The awkward thing about this site is that it is two surfaces in one: a greasy patch of aliphatic and aromatic side chains, right beside a polar strand and loop whose backbone wants hydrogen-bonding partners. A binder has to bury oil against the first and keep the second satisfied. The target is a perlucin-like protein (isoform X1) from the oyster Ostrea edulis, and the binder is a nanobody. Every structure and every outcome here comes from modelling; nothing has been tested at the bench.

Target sequence: MTMSIMKTKILATCLVLVCSTTDGCGIGWLQFKDKCYLFTNTQASWGTAQIICGAFRSHLAEPKTKSESHCLMNHTDNLGGNFWIGISDIVKEGKWIYTSTQHPVVIHDFHPTNPNSQNISDCVALRHDYQGHWSDEPCHTTFYFICEKENVDHGLLIG
Starting nanobody: QVQLVESGGGLVQPGGSLRLSCAASGSISSFGVMGWYRQAPGKQRELVAHIILSDITEYADSVKGRFTISRDNAKNTVYLQMNSLKPEDTAVYYCNERNIVRVGIRVKDLDRYSSWGQGTQVTVSS

Here is the predicted structure of the unmutated complex.
């Protein structure tokens, strides 16, 4: 009884600290507000990760609010891996942009020691050893990655 | 539960070629990732190549331009064409299958929740 209760509490605590489960987003996707996130179980370079997310009719995750960023950071920390997101300064060093729109980022959650590598680390990952905080990394590094799409069930359109 | 059977390993001279095959039995999701890993004596298992959604590929730097991964969906089989083989390619090669979708599995546990073949030996020596 006690061991089973402890496992249940630990699992429930982990789920409460991260994005919602799959309601409305489909199996494997986590819901947070009007967004769906897929934390993949395979690794790829940043560019290949973008292509794979495109195959899911999505893109690498682009957190636009602190709450979105913290949802991704907490889940990353709970999973224990490093995950690419859709932010880079490939086009212009030091100018971080969202890849899908090329607009400047409007928030950041870099670990205090980052960004730390000019012209070498042009892509952004969430790092487990940084409790999910952002880190600039070489874009050819193979990491897990997070895909994002809109949750169309919350924004049903007549037409 | 997918079962994987590798074939095609063997002894080959430097500069030679081999083609590894991995036949999968059971259901493979359309979101499946199939790949080849290798382990040399005294080293950790490393990714060689994988193919995602039947046509998106990623290769280790050490094999780019020499190895080609491909998938035959009708035969449920993944191939690794290995050309210009070098002694450092000597290893046991393992086929792996996993679903790209993660459902609450921590990274440290992923290998236990994926399917592995038993391995096929590739030896490159003169």
């Amino acid at each position: 009884m006690t061991m089973s209760i402890m496992k249940t509490k630990i699992l429930a605590t982990c789920l409460v600290l991260v994005c919602s489960t799959t309601d409305g987003c489909g199996i494997g996707w986590l819901q947070f507000k009007d967004k769906c996130y897929l934390f993949t179980n395979t690794q790829a370079s940043w560019g290949t990760a973008q292509i794979i997310c495109g195959a899911f009719r999505s893109h690498l995750a682009e957190p636009k609010t602190k709450s979105e960023s913290h949802c991704l950071m907490n889940h990353t920390d709970n999973l224990g891996g490093n995950f690419w997101i859709g932010i880079s300064d490939i086009v212009k060093e030091g100018k971080w942009i969202y890849t899908s729109t090329q607009h400047p980022v409007v928030i950041h959650d870099f670990h205090p020691t980052n960004p730390n590598s000019q012209n070498i680390s042009d892509c952004v990952a969430l790092r487990h050893d940084y409790q999910g905080h952002w880190s600039d990394e070489p874009c050819h590094t193979t990491f897990y990655f997070i895909c994002e799409k809109e949750n169309v069930d919350h924004g049903l359109l007549i037409g | 539960q997918v079962q994987l059977v590798e074939s095609g390993g063997g002894l080959v001279q430097p500069g030679g070629s081999l083609r590894l095959s991995c036949a999968a039995s059971g259901s493979i999701s359309s979101f499946g990732v199939m790949g080849w890993y290798r382990q040399a004596p005294g080293k950790q298992r490393e990714l060689v190549a994988h193919i995602i959604l039947s046509d998106i590929t990623e290769y280790a730097d050490s094999v780019k331009g020499r190895f080609t991964i491909s998938r035959d969906n009708a035969k449920n089989t993944v191939y690794l064409q290995m050309n210009s083989l070098k002694p450092e390619d000597t290893a046991v090669y393992y086929c792996n299958e996993r679903n790209i979708v993660r459902v609450g599995i921590r990274v440290k546990d992923l290998d236990r929740y994926s399917s592995w073949g038993q391995g096929t030996q590739v030896t490159v020596s003169s």

Numbering runs sequentially along each chain, so it isn't a standard antibody scheme. In the starting model, the binder's Phe31, Ile52, Leu53, Ile56 and Ile100 cover the target's Ile52 and Phe56. The CDR3 backbone pairs with the target's Asn41 and Leu79, and the binder's Glu58 hydrogen-bonds to the target's Ser45 and Thr48. That is the first current lead.

The first mutant combines Ile52→Lys, Ile100→Ala, Arg102→Tyr and Ile105→Phe. Binding affinity following these edits turns out much lower, by prediction, so the current lead stays. Ile52 and Ile100 both sit on greasy target side chains, Ile52 and Phe56 respectively. The mutant has no trustworthy modelled pose, so its new contacts can't be read. A likely factor is that Lys brings charge, and Ala too little bulk, to oily spots.

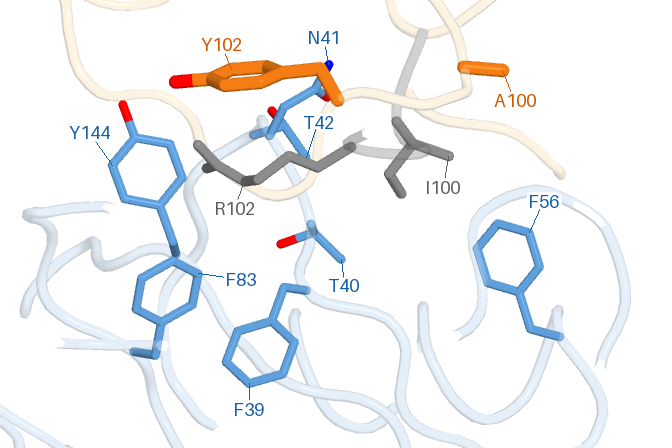
Close-up of Arg102→Tyr and Ile100→Ala, old side chains gray, new ones orange and target residues Phe39, Thr40, Asn41, Thr42, Phe56, Phe83 and Tyr144 blue, with the mutant laid onto the earlier pose. Here and below, any dashes link polar atoms that lie close in one sampled model; some don't hold up in repeat predictions, and the text doesn't count them.

Next come Phe31→Ile, Arg98→Lys, Ile100→Glu and Arg102→Leu. The binder bearing them is predicted to underperform the running best by a wide margin, and the lead is kept. Ile100 had been resting on the target's Thr40, Thr42 and Phe56. Putting a negative charge there probably costs a lot, though the model can't place this mutant reliably and the four edits can't be separated.

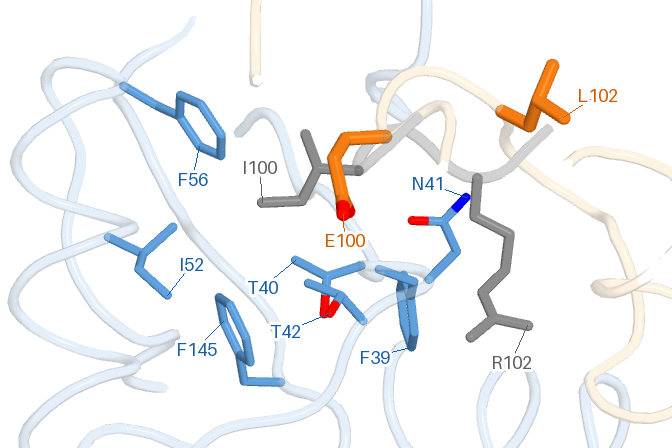
Close-up of Arg102→Leu and Ile100→Glu beside target residues Phe39, Thr40, Asn41, Thr42, Ile52, Phe56 and Phe145.

The third mutant carries Val33→Thr, Ile56→Pro, Arg98→Leu and Val107→Phe. Under these edits, the predicted affinity moves sharply downward; no change to the lead. Val107 lies against the target's Leu79, Gly80, Gly81 and Tyr144, and its backbone pairs with Leu79. Phe is much larger than Val, so crowding is a plausible contributor, but the pose is too uncertain to show it.

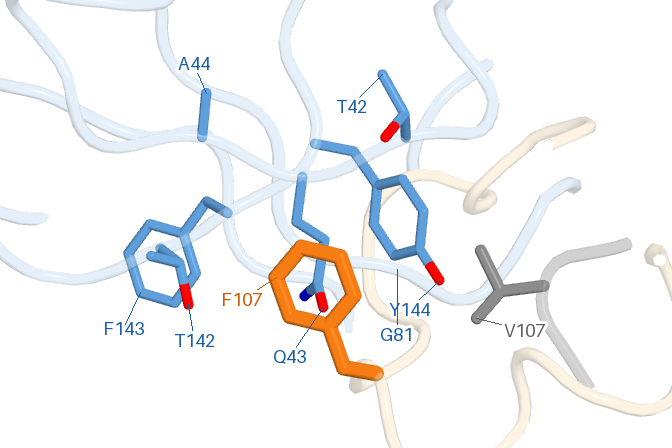
Close-up of Val107→Phe beside target residues Thr42, Gln43, Ala44, Gly81, Thr142, Phe143 and Tyr144, with the mutant laid onto the earlier pose.

Then a smaller change: Asn99→Gln with Arg106→Val. In terms of binding the target, this pair presumably makes the binder far inferior to the running best, which carries on. In the lead, the backbone of Asn99 hydrogen-bonds to the target's Asn41, and Arg106 leans on the target's Leu79. In the mutant, Gln99 has no lasting contact and Val106 sits against the target's Gln102 instead. The whole binder has been modelled in a different pose, so the contacts don't say which edit is to blame.

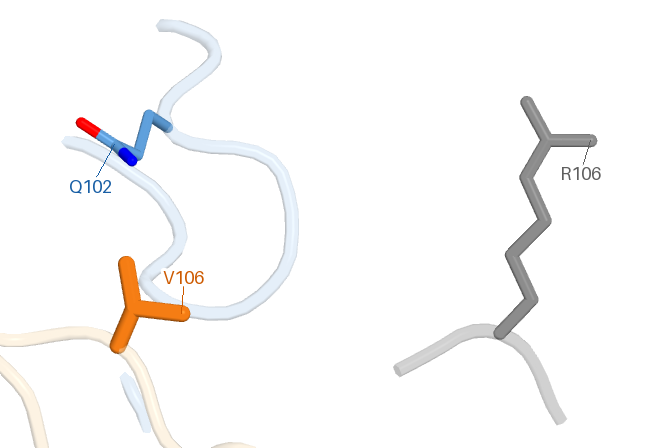
Close-up of Arg106→Val beside target residue Gln102, with the old binder laid onto the new pose.

Another pair: Ile52→Gln and Ile105→Leu. When they are introduced, the complex with the target is predicted to be much weaker, and the lead remains. The binder's Ile52 covers the target's own Ile52, while Ile105 has only a marginal contact with Leu79. The suspect is polar Gln facing an aliphatic side chain, though no dependable pose backs that up.

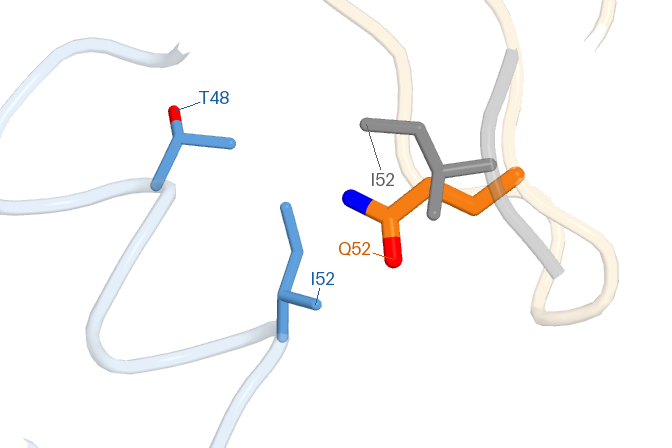
Close-up of Ile52→Gln beside target residues Thr48 and Ile52, with the mutant laid onto the earlier pose.

The sixth mutant has Phe31→Ile, Ile52→Thr, Ile100→Leu and Val101→Ile. Binding affinity following these edits turns out lower, on the model's estimate, and the lead holds. This pose is readable. Leu100 and Ile101 keep their predecessors' contacts, but Ile31 only grazes the target's Phe56, Thr52 loses its hold on the target's Ile52, and the binder's Leu53 comes off Phe56. The likely cost is lost greasy coverage along the target's Ile52 and Phe56.

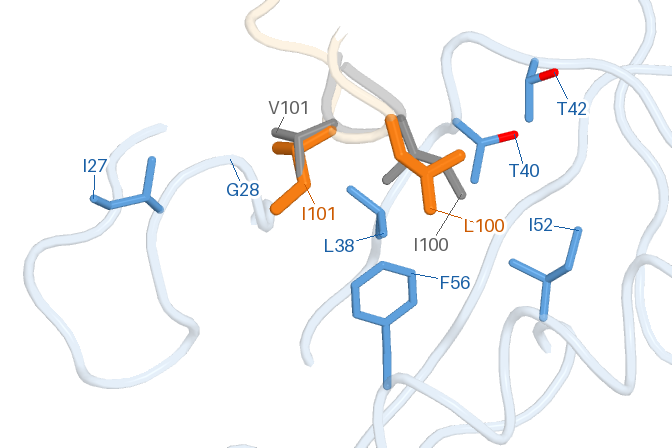
Close-up of Ile100→Leu and Val101→Ile beside target residues Ile27, Gly28, Leu38, Thr40, Thr42, Ile52 and Phe56.

Now Phe31→His, Glu58→Ala, Val107→Lys and Leu110→Phe. The binder bearing these is predicted to underperform the running best badly, so nothing is carried forward. Glu58 supplies side-chain hydrogen bonds to the target's Ser45 and Thr48, which Ala cannot make. Lys107 also puts charge where Val met Leu79. Either could matter; with no reliable pose, neither can be singled out.

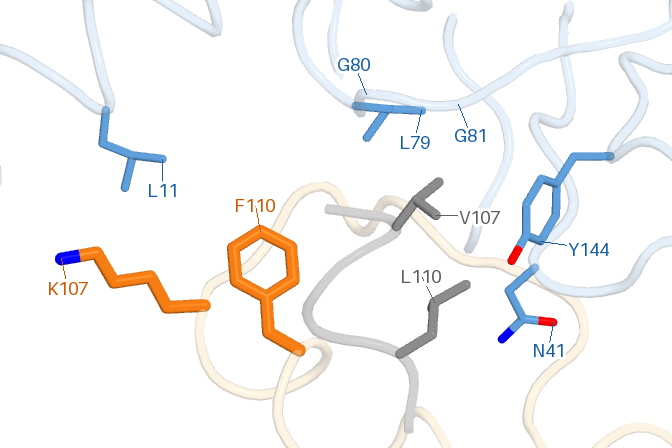
Close-up of Val107→Lys and Leu110→Phe beside target residues Leu11, Asn41, Leu79, Gly80, Gly81 and Tyr144, with the mutant laid onto the earlier pose.

Arg102→Val and Val107→Ile make the eighth mutant. Under this pair, the modelled affinity barely moves, and the lead is retained. Arg102 had touched five target residues (Phe39, Thr40, Asn41, Leu79 and Phe83) and hydrogen-bonded to the backbone of Thr40; Val102 keeps only Asn41. Ile107 preserves the backbone pairing with Leu79 and swaps Gly81 for Phe83. Arg102's many contacts seem to be worth little overall, perhaps because none of those neighbours carries a charge to pair with it.

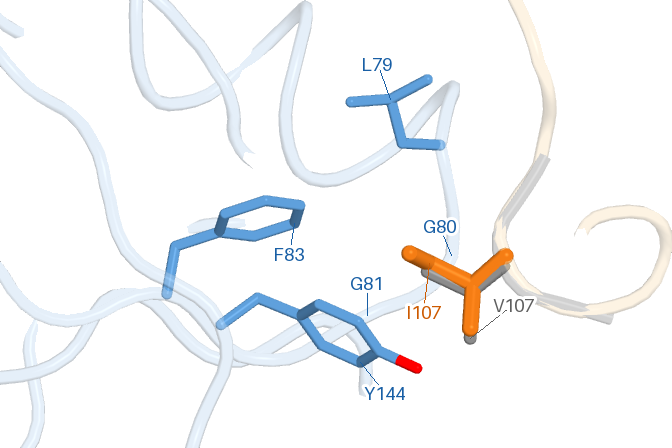
Close-up of Val107→Ile beside target residues Leu79, Gly80, Gly81, Phe83 and Tyr144.

The ninth mutant takes Ile100→Ser, Val101→Ser, Arg102→Tyr and Val107→His. In terms of binding the target, these edits presumably make the binder far inferior to the running best, which stays put. Three aliphatic CDR3 side chains, which met the target's Phe56, Leu38 and Leu79 among others, become polar together. Losing that much greasy surface is a reasonable explanation, but the modelled pose is unreliable.

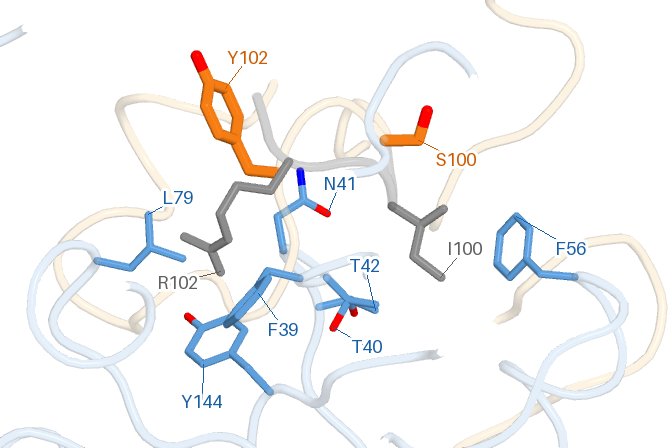
Close-up of Ile100→Ser and Arg102→Tyr beside target residues Phe39, Thr40, Asn41, Thr42, Phe56, Leu79 and Tyr144, with the mutant laid onto the earlier pose.

Val33→His and Ile100→Ser follow. When they are introduced, the complex is predicted to be weaker, and the lead survives. His33 still covers the target's Thr42, as Val33 did. Ser100 merely brushes Thr40, Asn41 and Phe56, its backbone pairing with Asn41 is gone, and neighbouring Val101 drops Gly28 and Leu38. Small, polar Ser probably can't fill the space Ile occupied.

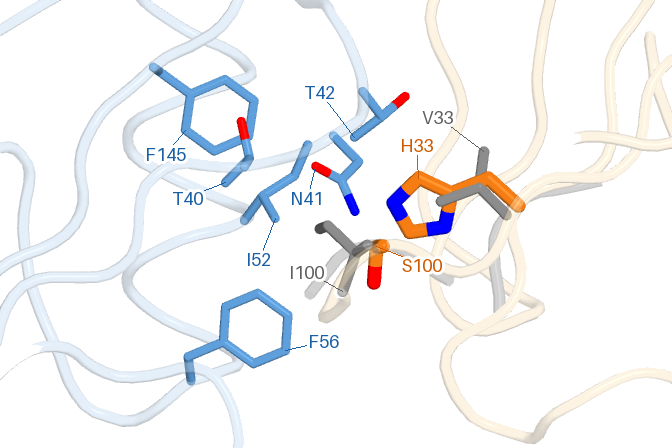
Close-up of Ile100→Ser and Val33→His beside target residues Thr40, Asn41, Thr42, Ile52, Phe56 and Phe145.

The next set is Asn99→Ser, Ile100→Met, Val101→Pro and Leu110→Met. Binding affinity following these edits turns out far lower in the prediction, leaving the lead as it was. They fall largely on the CDR3 stretch that pairs with the target's Asn41. Pro at 101 stiffens the backbone, which may disturb that stretch, but the pose is too doubtful to confirm it.

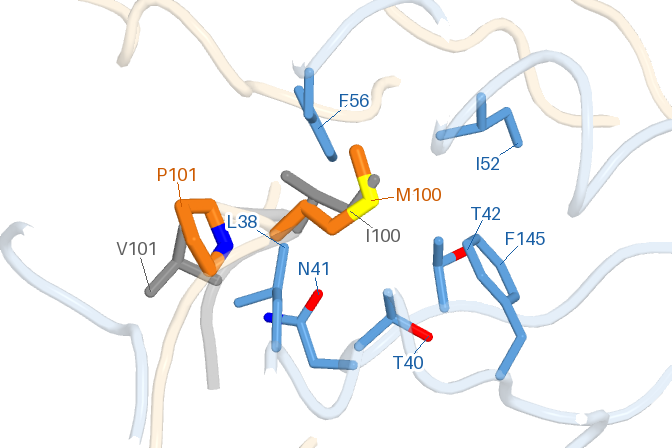
Close-up of Ile100→Met and Val101→Pro beside target residues Leu38, Thr40, Asn41, Thr42, Ile52, Phe56 and Phe145.

Mutant twelve brings Arg102→Gly, Gly104→Ser, Arg106→Ser and Leu110→Gln. The binder bearing them is predicted to outperform the running best, and becomes the current lead with all four edits. On contacts alone that's surprising: Gly102 and Ser106 barely meet the target, Gln110 keeps Asn41 but releases Tyr144, and Leu53 leaves Phe56. Val107 does gain Phe83. Removing two positive charges from an uncharged neighbourhood may help, but the contacts don't settle which edit matters.

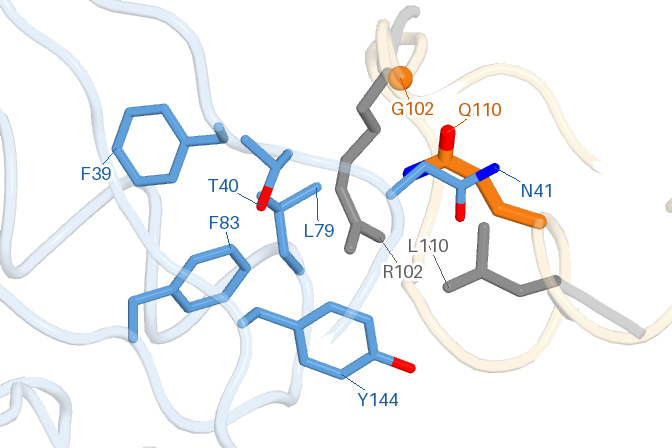
Close-up of Arg102→Gly and Leu110→Gln beside target residues Phe39, Thr40, Asn41, Leu79, Phe83 and Tyr144.

On that new lead, try Val33→Ile, Glu58→Lys, Ile100→Glu and Ser106→Lys. Under these edits, the expected affinity moves steeply downward, and the lead stands. Glu58 was hydrogen-bonding to the target's Ser45 and Thr48; Lys reverses its charge, while Glu100 places charge beside the target's Phe56. Those two are the likeliest culprits, though no firm pose separates them.

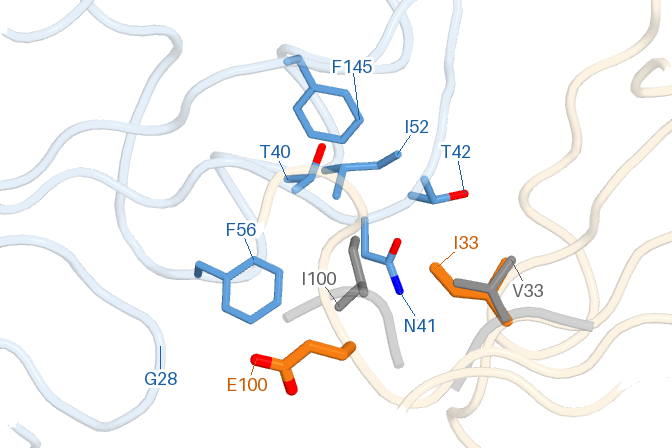
Close-up of Ile100→Glu and Val33→Ile beside target residues Gly28, Thr40, Asn41, Thr42, Ile52, Phe56 and Phe145, with the mutant laid onto the earlier pose.

Phe31→Leu and Ile100→Val are a gentler pair. In terms of binding the target, they presumably make the binder superior to the running best, so both join the current lead. Leu31 still covers Phe56, and Val100 keeps every contact Ile100 had, including the backbone pairing with Asn41. Leu53 regains Phe56 and Gly102 now pairs with the backbone of Phe39, at the price of a His50 hydrogen bond to Thr42 and Val101's contact with Phe56. Slightly smaller aliphatics may simply fit better here.

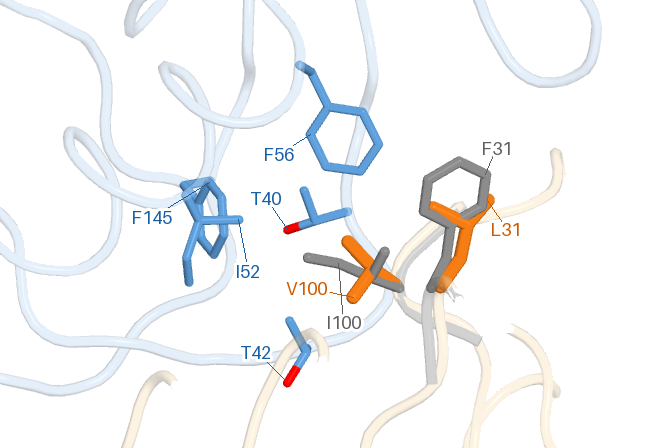
Close-up of Ile100→Val and Phe31→Leu beside target residues Thr40, Thr42, Ile52, Phe56 and Phe145.

Ile52→Leu and Asn99→His come next. When they are introduced, the complex is predicted to be much weaker, and the lead is unchanged. His99 keeps the backbone hydrogen bond to the target's Asn41, but Leu52 only skims Thr42, Gln43 and Ile52. Leu53 and Ile56 lose their greasy contacts too, and pairing with Asn41 passes from Val100 to Val101. CDR3 appears to have shifted; which edit drives that is unclear.

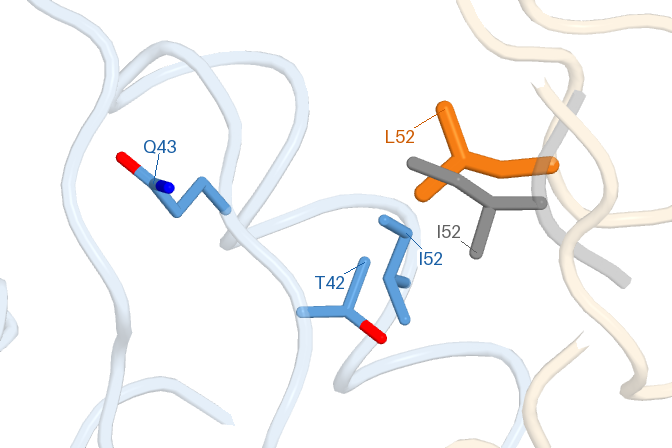
Close-up of Ile52→Leu beside target residues Thr42, Gln43 and Ile52.

The last mutant holds Arg98→Lys, Val100→Leu, Val101→Glu and Gly102→Ser. Binding affinity following these edits turns out far lower, again by prediction, and the lead remains. Lys98 does well locally, adding a hydrogen bond to the backbone of Asn41. But Leu100 and Ser102 lose their backbone pairings with the target's Asn41 and Phe39, and Glu101 leaves Leu38. Charge in place of an aliphatic at 101 is a plausible part of the problem.

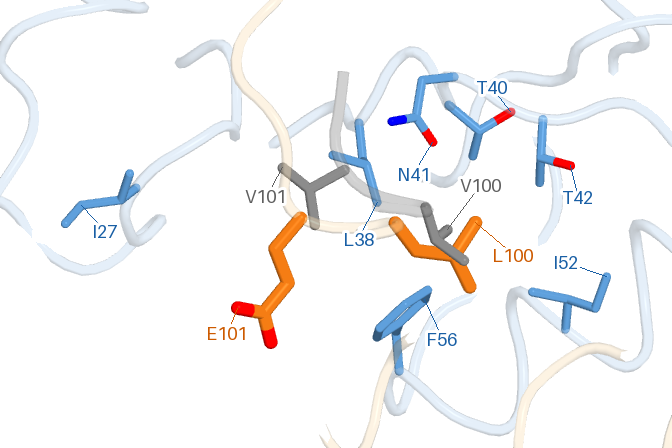
Close-up of Val100→Leu and Val101→Glu beside target residues Ile27, Leu38, Thr40, Asn41, Thr42, Ile52 and Phe56.

So the overall best is the lead carrying Leu31, Val100, Gly102, Ser104, Ser106 and Gln110, predicted to bind far better than the starting nanobody.

Final nanobody: QVQLVESGGGLVQPGGSLRLSCAASGSISSLGVMGWYRQAPGKQRELVAHIILSDITEYADSVKGRFTISRDNAKNTVYLQMNSLKPEDTAVYYCNERNVVGVSISVKDQDRYSSWGQGTQVTVSS

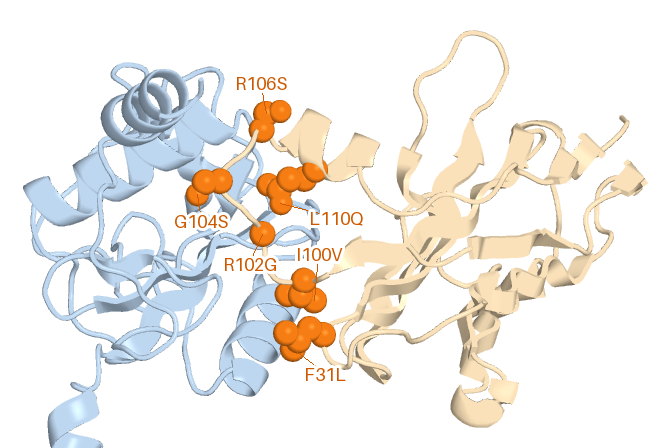
The whole final complex, target pale blue and binder pale orange, with the side chains that differ from the start as orange spheres.

What does this target want, then? The predictions favor an aliphatic cluster over its Ile52 and Phe56: Leu at binder position 31, Ile at 52, Leu at 53, Ile at 56 and Val at 100. Position 52 looks fussy, since Lys, Gln, Thr and even Leu all appeared in losing mutants, always with company. At 100, avoid charge, Ser and Ala; bulkier Leu and Met never came out ahead either, though always alongside other edits.

Keep Glu58 for the target's Ser45 and Thr48, and a modest aliphatic at 101 and 107, where Val serves and Ile keeps the main contacts. Protect the CDR3 backbone pairing with the target's Phe39, Asn41 and Leu79. Position 102 doesn't need a long side chain: Gly sits in the best design, and Val cost nothing noticeable in its pair. Gln is acceptable at 110, and Ser at 106, as part of the winning set. Above all, be wary of putting charge against the greasy patch, and don't judge an edit by its number of contacts alone.